The binder covered a surface formed by the two ends of the target chain, where helices and neighbouring loop residues present a mixture of hydrophobic and charged side chains. The target was phosphoenolpyruvate protein kinase from a Gammaproteobacteria bacterium, possibly just one domain of it. All structures and binding outcomes here were computed, and none was measured in an assay.

Target sequence: MNHYLKRWQYLEIACRPQVWRRAIKTALLVGTLLMLINQGDLLMRMQLDRKTVLKIILTYLVPYLVSTTSSVAAIVEHERLAD

Starting antibody Fv: VH: QVQLQQSGADLVRPGASVKLSCTASGFTITDHPTHWVKQRPEQGLEWIGRIDAKDGETKYAPKFQDKATLTADTSSNTAYLQLSSLTSEDTAVYYCGRIGYRSSWGQGTTLTVSS VL: DIVMTQSQKLMSTSVGDRVSITCKASQIVEVFLAWYQQKPGQSPKPLIYLASLRYTGVPDRFTGSGSGTDFTLTINNVQSDDLADYFCLQYDDLPYTFGAGTKLELK

In silico complex, binder last:
Amino acid sequence: MNHYLKRWQYLEIACRPQVWRRAIKTALLVGTLLMLINQGDLLMRMQLDRKTVLKIILTYLVPYLVSTTSSVAAIVEHERLAD
Amino acid sequence: QVQLQQSGADLVRPGASVKLSCTASGFTITDHPTHWVKQRPEQGLEWIGRIDAKDGETKYAPKFQDKATLTADTSSNTAYLQLSSLTSEDTAVYYCGRIGYRSSWGQGTTLTVSS
Amino acid sequence: DIVMTQSQKLMSTSVGDRVSITCKASQIVEVFLAWYQQKPGQSPKPLIYLASLRYTGVPDRFTGSGSGTDFTLTINNVQSDDLADYFCLQYDDLPYTFGAGTKLELK
């Protein structure tokens, strides 16, 4: 991925609306489902300590980053094939 | 430096065929598809097709499927556009080039089809 | 085929002005849009690829924006050297298609 475009160009693509909108949708869908599976009982008991809050944040962040990197890779590959 | 040198202007009669050339320097045509574009003043720019010289794979716009034939000679680093059954509608400037990340275009070849 | 529409065929401007040239696709082309500049008797010069990335040597006053179907080329601080025809090209889906062009002229 770093071989085709400069690093700042990859970041610019990552900040484009169709990339971050898809990433937010993926994070909300996947992250909420995983949070309910993994921390649902703590939420029901209102027992949200700092460690649990950090785990919830990561549960949303990881699918966001996976979606972003996948979308950027697809855009770069399409550009490579046209070139 | 990347350059595409196209063949010179040509004057041909209707019904004939012509073969336009496009010689690359600064890169090899096996690494990048060669695209061909037609330009007429009233109709603007039209993509004709592309050829990937690595395997000879071609893609054509439907409008040009029966008019144009794309070939390449890797030993001379040259791509060719053959136009058949020429009519006055084929009078145009023809460009070869790269599209996308490192786009570069040749100087164009003026083709005139005159009775 | 994806139709690329440049609604303004001719735009008159003055040196130092800001000009926006629009291009609209009949289908979503995501970010696979390029902008070209062409002066009489010359081949098209590449300006923008991937909707917003400038080719090497293109001045910062040329800015591309948009995604999906609506795209804009903005020229800040127009110079006399910028008077030319401007075309968009979609390269998302075959056949690749061009806009009809927008001619930029001096008032």
């Amino acid at each position: 991925m770093n071989h085709y475009l400069k690093r700042w160009q990859y970041l610019e693509i990552a900040c484009r609306p169709q990339v971050w909108r898809r990433a937010i949708k993926t994070a909300l869908l996947v992250g909420t489902l995983l949070m309910l599976i993994n921390q649902g009982d703590l939420l029901m008991r209102m027992q949200l300590d700092r460690k649990t809050v950090l785990k919830i944040i990561l549960t949303y962040l990881v699918p966001y980053l996976v979606s972003t990197t996948s979308s950027v890779a697809a855009i770069v590959e399409h550009e490579r094939l046209a070139d | 430096q990347v350059q595409l040198q196209q063949s010179g202007a040509d004057l041909v009669r209707p019904g004939a065929s012509v073969k336009l050339s496009c010689t690359a320097s600064g890169f090899t045509i096996t690494d990048h598809p060669t695209h061909w574009v037609k330009q007429r003043p009233e109709q603007g720019l039209e993509w004709i097709g592309r050829i990937d010289a690595k395997d000879g794979e071609t893609k054509y716009a439907p409008k040009f499927q029966d008019k144009a034939t794309l070939t390449a000679d890797t030993s001379s680093n040259t791509a060719y556009l053959q136009l058949s059954s020429l009519t006055s509608e084929d009078t145009a400037v023809y460009y070869c080039g790269r599209i996308g990340y490192r786009s570069s275009w040749g100087q164009g070849t003026t083709l005139t089809v005159s009775s | 085929d994806i139709v690329m529409t440049q609604s303004q065929k001719l735009m008159s401007t003055s040196v130092g002005d800001r000009v926006s040239i629009t291009c609209k696709a009949s289908q979503i082309v995501e970010v696979f849009l390029a902008w070209y500049q062409q002066k009489p008797g010359q081949s098209p010069k590449p300006l923008i690829y991937l909707a917003s990335l400038r080719y090497t040597g293109v001045p910062d006053r040329f800015t591309g924006s948009g995604s999906g179907t609506d795209f804009t080329l903005t020229i800040n601080n127009v110079q006399s050297d910028d008077l030319a025809d401007y075309f968009c090209l979609q390269y998302d889906d075959l056949p690749y298609t061009f806009g009809a062009g927008t001619k930029l002229e001096l008032k």

Binder residues are marked HC (heavy chain) or LC (light chain), and unmarked residues belong to the target. Numbering runs sequentially along each chain. At the outset, the HC gathered around the terminal Asp83 and reached across to Tyr4 and Leu5. The LC lay over the stretches from Trp8 to Arg16 and from Ile75 to Ala82. Each variant was built on the best design so far, called the current lead, and compared with it.

The LC Tyr91Ile variant was predicted to be a worse binder than the starting design. In CDR-L3, the tyrosine had hydrogen-bonded to Glu79 and rested against Glu79 and Ala82. The variant could not be placed reliably on the target. Isoleucine has neither the ring nor the hydroxyl, so it probably could not fill either role.

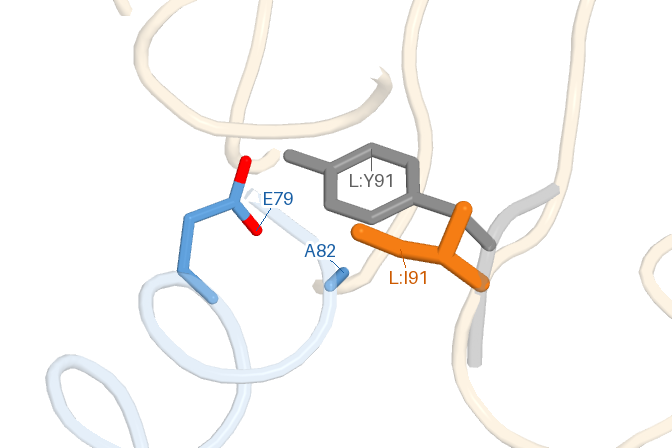
LC Tyr91Ile beside Glu79 and Ala82, with the old side chain gray, the new one orange and target residues blue. Dashes in these pictures mark polar contacts in a single prediction; some don't hold up in repeat predictions, and the text doesn't count them.

When HC Ile99Pro + LC Asp92Tyr was introduced, the modelled complex was weaker, and its arrangement was uncertain. HC Ile99 had only grazed Ala82 and Asp83, while LC Asp92 had bonded to His78 through its backbone. Proline may have distorted CDR-H3, but the two effects could not be separated.

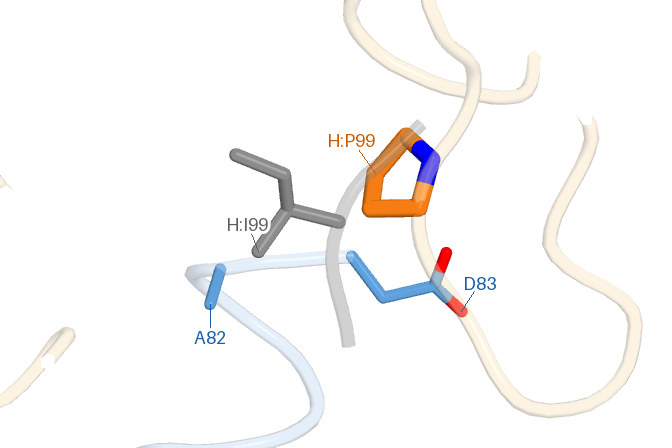
HC Ile99Pro near Ala82 and Asp83, laid onto the earlier design's pose.

The LC Leu53Phe variant's predicted affinity was far higher than that of the current lead. Leucine in CDR-L2 had lain against Trp8 and Gln9. Phenylalanine kept those contacts and extended to Glu12 and Ile13, suggesting that a broad, flat ring covered this helix face more completely. The variant became the current lead.

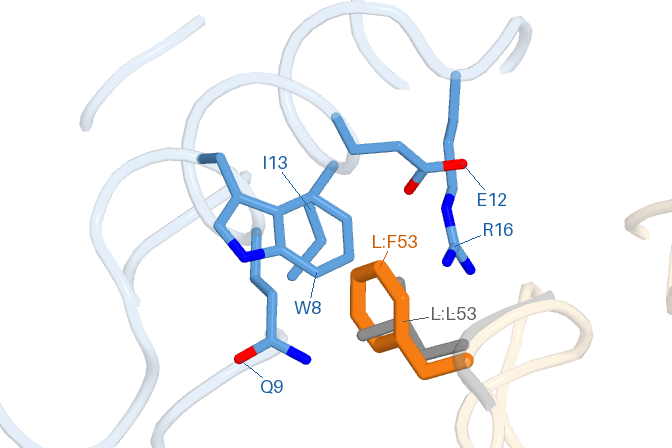
LC Leu53Phe with Trp8, Gln9, Glu12, Ile13 and Arg16.

The HC Pro33Phe + LC Asp92Tyr + LC Tyr96Phe variant was computed to be a far worse binder than the current lead. HC Pro33 had brushed Leu81 through Asp83, LC Tyr96 had brushed Ala82, and LC Asp92 had held its backbone bond to His78. No dependable complex emerged, and these modest earlier contacts did not explain the large loss.

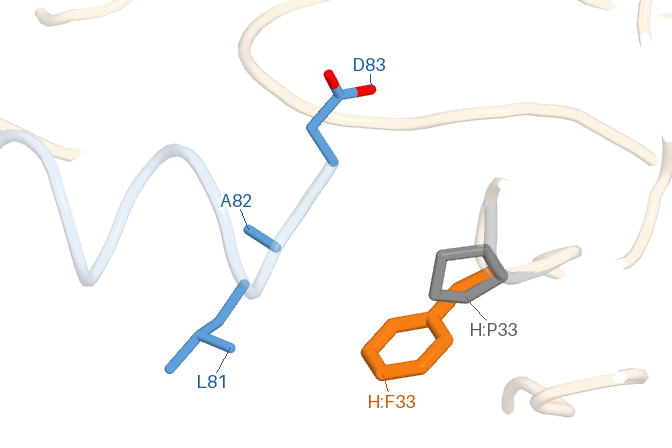
HC Pro33Phe near Leu81, Ala82 and Asp83, superimposed on the earlier design's pose.

With HC Ile99Pro + LC Phe32Tyr, the predicted complex was much weaker and had no well-defined geometry. LC Phe32 had sat against Ile75 and His78, where an added hydroxyl might fit poorly. Proline again replaced the lightly engaged HC Ile99, so a strained loop was equally plausible.

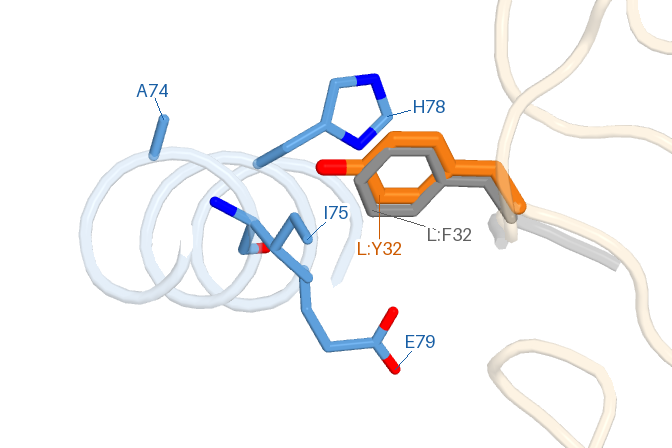
LC Phe32Tyr with Ala74, Ile75, His78 and Glu79, laid onto the earlier design's pose.

For LC Tyr49Ile + LC Leu50Phe + LC Tyr91Phe, the expected affinity was far lower. The mutations removed the hydroxyls with which framework LC Tyr49 and LC Tyr91 could bond to Gln9 and Glu79, respectively. They also enlarged LC Leu50, which had touched Glu79 and made a backbone bond to Arg16. Lost bonds or crowding could each explain why the binder found no clear position.

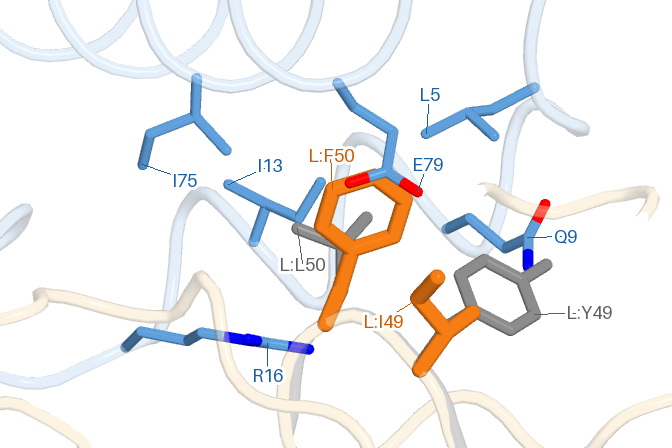
LC Leu50Phe and LC Tyr49Ile among Leu5, Gln9, Ile13, Arg16, Ile75 and Glu79, shown on the earlier design's pose.

The HC Arg102His + LC Asp92Tyr variant was predicted to be a better binder and became the current lead. In CDR-H3, arginine had hardly reached Asp83, whereas histidine lay against it and hydrogen-bonded through both side chain and backbone. LC Tyr92 simply kept the backbone bond to His78. The gain came despite losing the HC Arg98 salt bridge to Asp83 and the HC Tyr101 bond to the Tyr4 backbone. A compact hydrogen-bonding ring may suit Asp83, although neither mutation was tested alone.

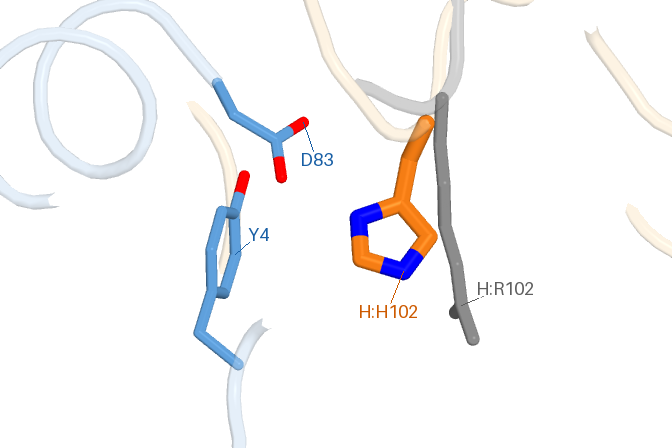
HC Arg102His with Tyr4 and Asp83.

When HC Tyr101Ile + LC Tyr49Trp was introduced, the modelled complex was about as tight as before, and the current lead stayed. HC Ile101 retained contact with Tyr4 and the backbone bond to Glu79, but traded packing against Leu5 and Glu79 for Asp83. LC Trp49 gave up the Gln9 hydrogen bond and spread over Leu5, Gln9 and Glu79, apparently covering what the HC had vacated. LC Leu50 gained Ile75, while HC His102 lost its backbone bond to Asp83 and LC Val31 left Arg16. Gains and losses seemed to cancel.

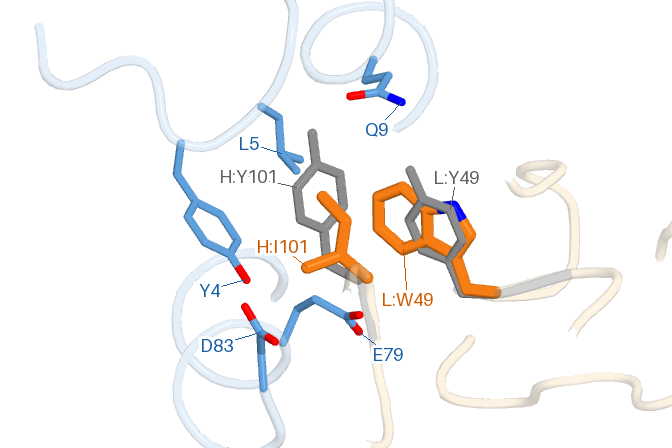
HC Tyr101Ile and LC Tyr49Trp with Tyr4, Leu5, Gln9, Glu79 and Asp83.

The predicted affinity of HC Ile99Met + LC Phe53Ala was lower than that of the current lead. Methionine stayed as peripheral as isoleucine. Alanine, however, abandoned Trp8, Gln9, Glu12 and Ile13 and merely skimmed Arg16. Among other changes, neighbouring LC Ser52 lost its bond to Glu12. The missing ring was the likelier cause, consistent with the earlier gain from phenylalanine.

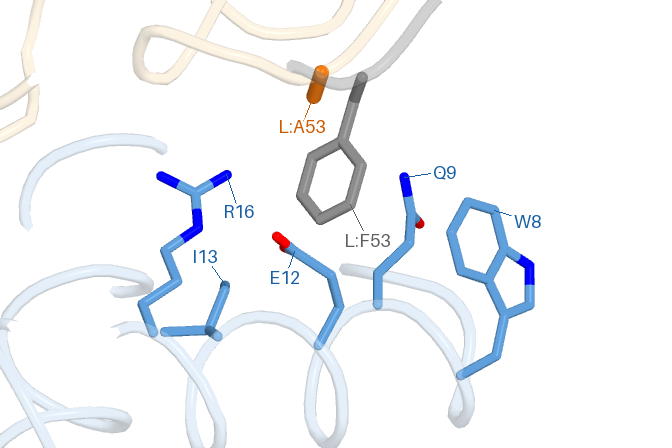
LC Phe53Ala with Trp8, Gln9, Glu12, Ile13 and Arg16.

The HC Tyr101Lys + LC Leu50Lys + LC Phe53Tyr variant was modelled as a far worse binder, with no trustworthy placement. Lysines replaced residues that had packed against Tyr4, Leu5 and Glu79, and the ring beside Ile13 acquired a hydroxyl. Burying polar groups may have cost more than any attraction to Glu79 repaid.

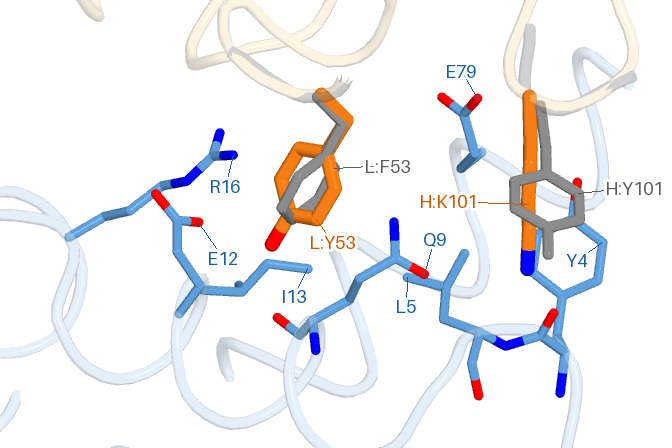
HC Tyr101Lys and LC Phe53Tyr near Tyr4, Leu5, Gln9, Glu12, Ile13, Arg16 and Glu79, laid onto the earlier design's pose.

With HC Pro33Tyr + LC Phe53Met + LC Tyr96Phe, the computed complex was much weaker and its structure unresolved. HC Pro33 had rested on Asp83, and LC Tyr96 had scarcely met Ala82. Flexible methionine may have been a poor substitute for the ring covering the helix from Trp8 to Ile13, though the other mutations had also involved positions changed in an earlier losing variant.

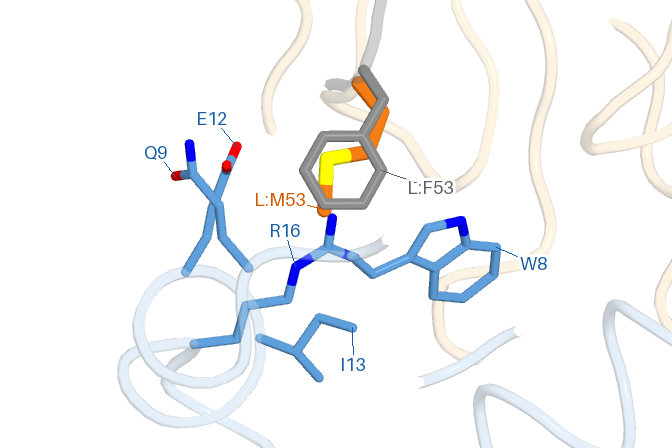
LC Phe53Met with Trp8, Gln9, Glu12, Ile13 and Arg16.

For LC Val31Ile + LC Leu50Arg, the predicted affinity was far lower, and no convincing binding mode appeared. LC Val31 had fitted against Arg16 and Ile75, and LC Leu50 had bonded to Arg16 through its backbone. Extra bulk may have crowded this spot, and a positive charge so near Arg16 may have been repelled, as could have happened with lysine.

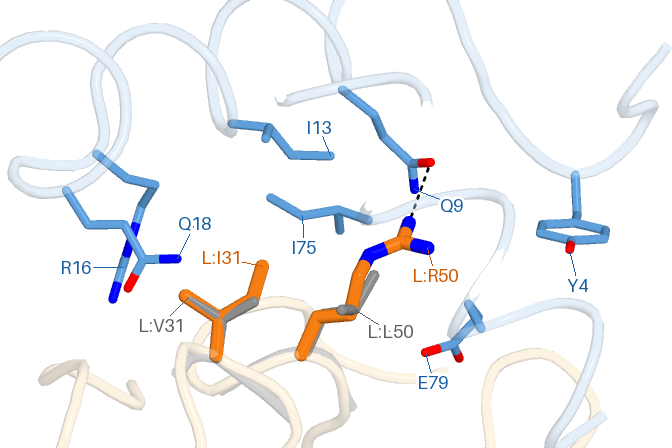
LC Leu50Arg and LC Val31Ile with Tyr4, Gln9, Ile13, Arg16, Gln18, Ile75 and Glu79.

The HC Gly100Glu + HC Tyr101Glu + LC Phe32Ala variant was expected to be a far worse binder. Both HC positions had adjoined Glu79, so the new carboxylates probably met repulsion. Alanine also removed the ring that had covered Ile75 and His78. With no reliable structure, the cause remained open.

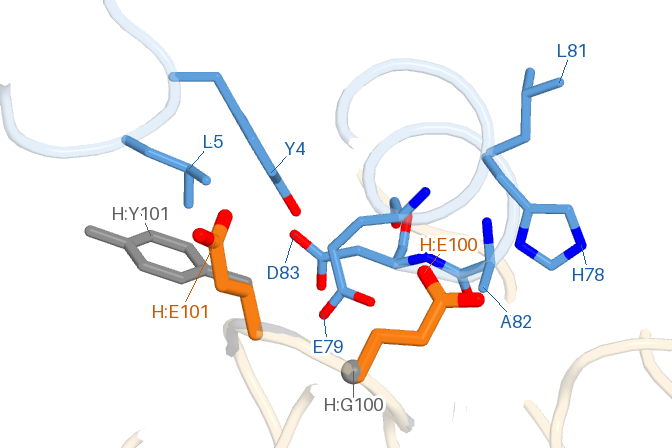
HC Tyr101Glu and HC Gly100Glu near Tyr4, Leu5, His78, Glu79 and Leu81 through Asp83, superimposed on the earlier design's pose.

When HC Ile99Leu + HC Gly100Thr + LC Phe32Tyr was introduced, the predicted complex was weaker. HC Leu99 remained marginal, but HC Thr100 bonded to the backbone of Ala82 and Asp83, and LC Tyr32 left Ile75 to bond with Glu79. The binder shifted toward Leu81 and Ala82, and HC Tyr101 lost its packing against Tyr4 and Leu5. The new hydrogen bonds apparently did not compensate for the hydrophobic contacts surrendered.

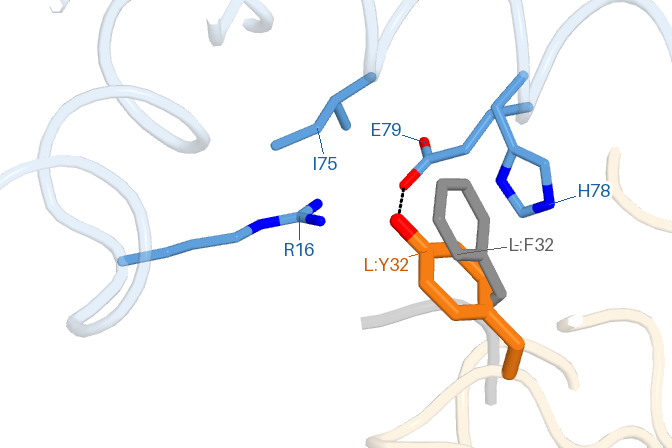
LC Phe32Tyr with Arg16, Ile75, His78 and Glu79.

The HC Pro33Lys + HC Tyr101Ile + LC Tyr49Trp variant had a higher predicted affinity and became the current lead. HC Ile101 again touched Tyr4, and LC Trp49 again covered Leu5, Gln9 and Glu79. That pair had been neutral by itself, so the gain in this setting traced to the lysine in CDR-H1. Proline had rested on Asp83, whereas lysine lay along both Leu81 and Asp83 and bonded to the Leu81 backbone, as HC Arg50 now did too. A long, positively charged donor plausibly suited the exposed carbonyls at this acidic chain end.

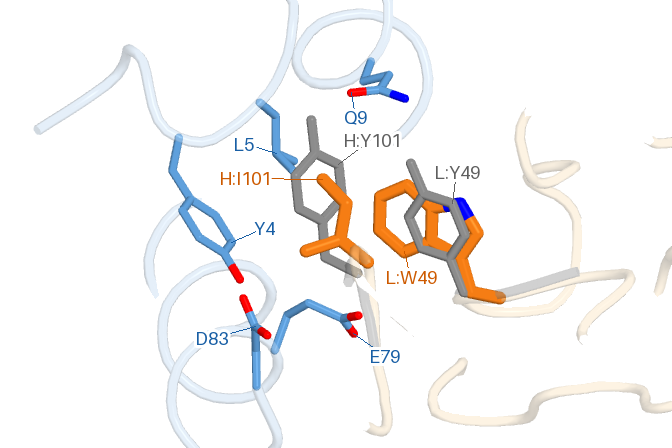
HC Tyr101Ile and LC Tyr49Trp with Tyr4, Leu5, Gln9, Glu79 and Asp83.

The HC Lys33Phe + HC His102Arg + LC Trp49Tyr variant was predicted to be a far worse binder than the current lead. HC Phe33 still touched Leu81 and Asp83 and made a backbone bond with Asp83, but the bonds to the Leu81 backbone from this position and HC Arg50 vanished. HC Arg102 let go of Asp83 and only grazed Tyr4. LC Tyr49 recovered its bond to Gln9 but lost the wider packing. The drop probably reflected these losses together.

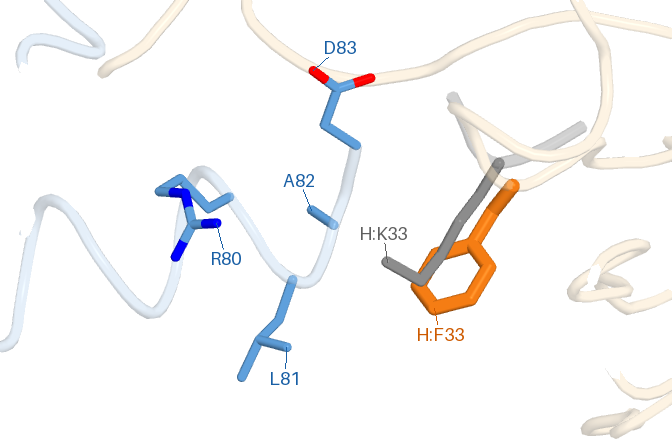
HC Lys33Phe with Arg80, Leu81, Ala82 and Asp83.

The best design overall therefore carried HC Pro33Lys + HC Tyr101Ile + HC Arg102His + LC Tyr49Trp + LC Leu53Phe + LC Asp92Tyr. It was predicted to bind far better than the starting design, with moderate confidence in the modelled interface.

Final antibody Fv: VH: QVQLQQSGADLVRPGASVKLSCTASGFTITDHKTHWVKQRPEQGLEWIGRIDAKDGETKYAPKFQDKATLTADTSSNTAYLQLSSLTSEDTAVYYCGRIGIHSSWGQGTTLTVSS VL: DIVMTQSQKLMSTSVGDRVSITCKASQIVEVFLAWYQQKPGQSPKPLIWLASFRYTGVPDRFTGSGSGTDFTLTINNVQSDDLADYFCLQYYDLPYTFGAGTKLELK

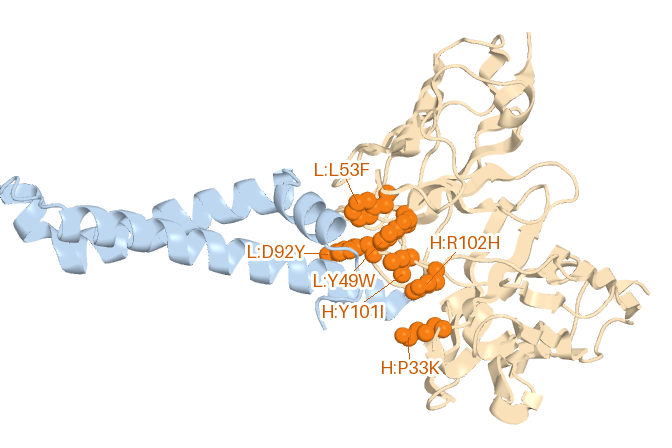
The whole final complex, with the target pale blue, the binder pale orange and side chains that differ from the start as orange spheres.

For this target, the predictions favored broad nonpolar cover on the helices and hydrogen-bond donors at the chain end. The clearest preference was phenylalanine at LC 53, lying across Trp8, Gln9, Glu12 and Ile13, with LC Ser52 bonding to Glu12 and Arg16 beside it. Tyrosine at LC 91 suited Glu79, while LC Val31, LC Phe32 and LC Leu50 provided hydrophobic packing around Ile75. From Leu81 to Asp83, the models favored lysine at HC 33 and, less cleanly isolated, histidine at HC 102, supported by HC His32, HC His35 and HC Arg50. Around Tyr4 and Leu5, HC Ile101 with LC Trp49 served about as well as the original tyrosines.

The predictions argued against replacing LC Tyr91 with isoleucine or giving up the LC Phe53 ring. Evidence from combined mutations also discouraged positive charge at LC 50, acids at HC 100 and HC 101, proline at HC 99, aromatic rings at HC 33, and new hydrogen bonds gained at the expense of established packing.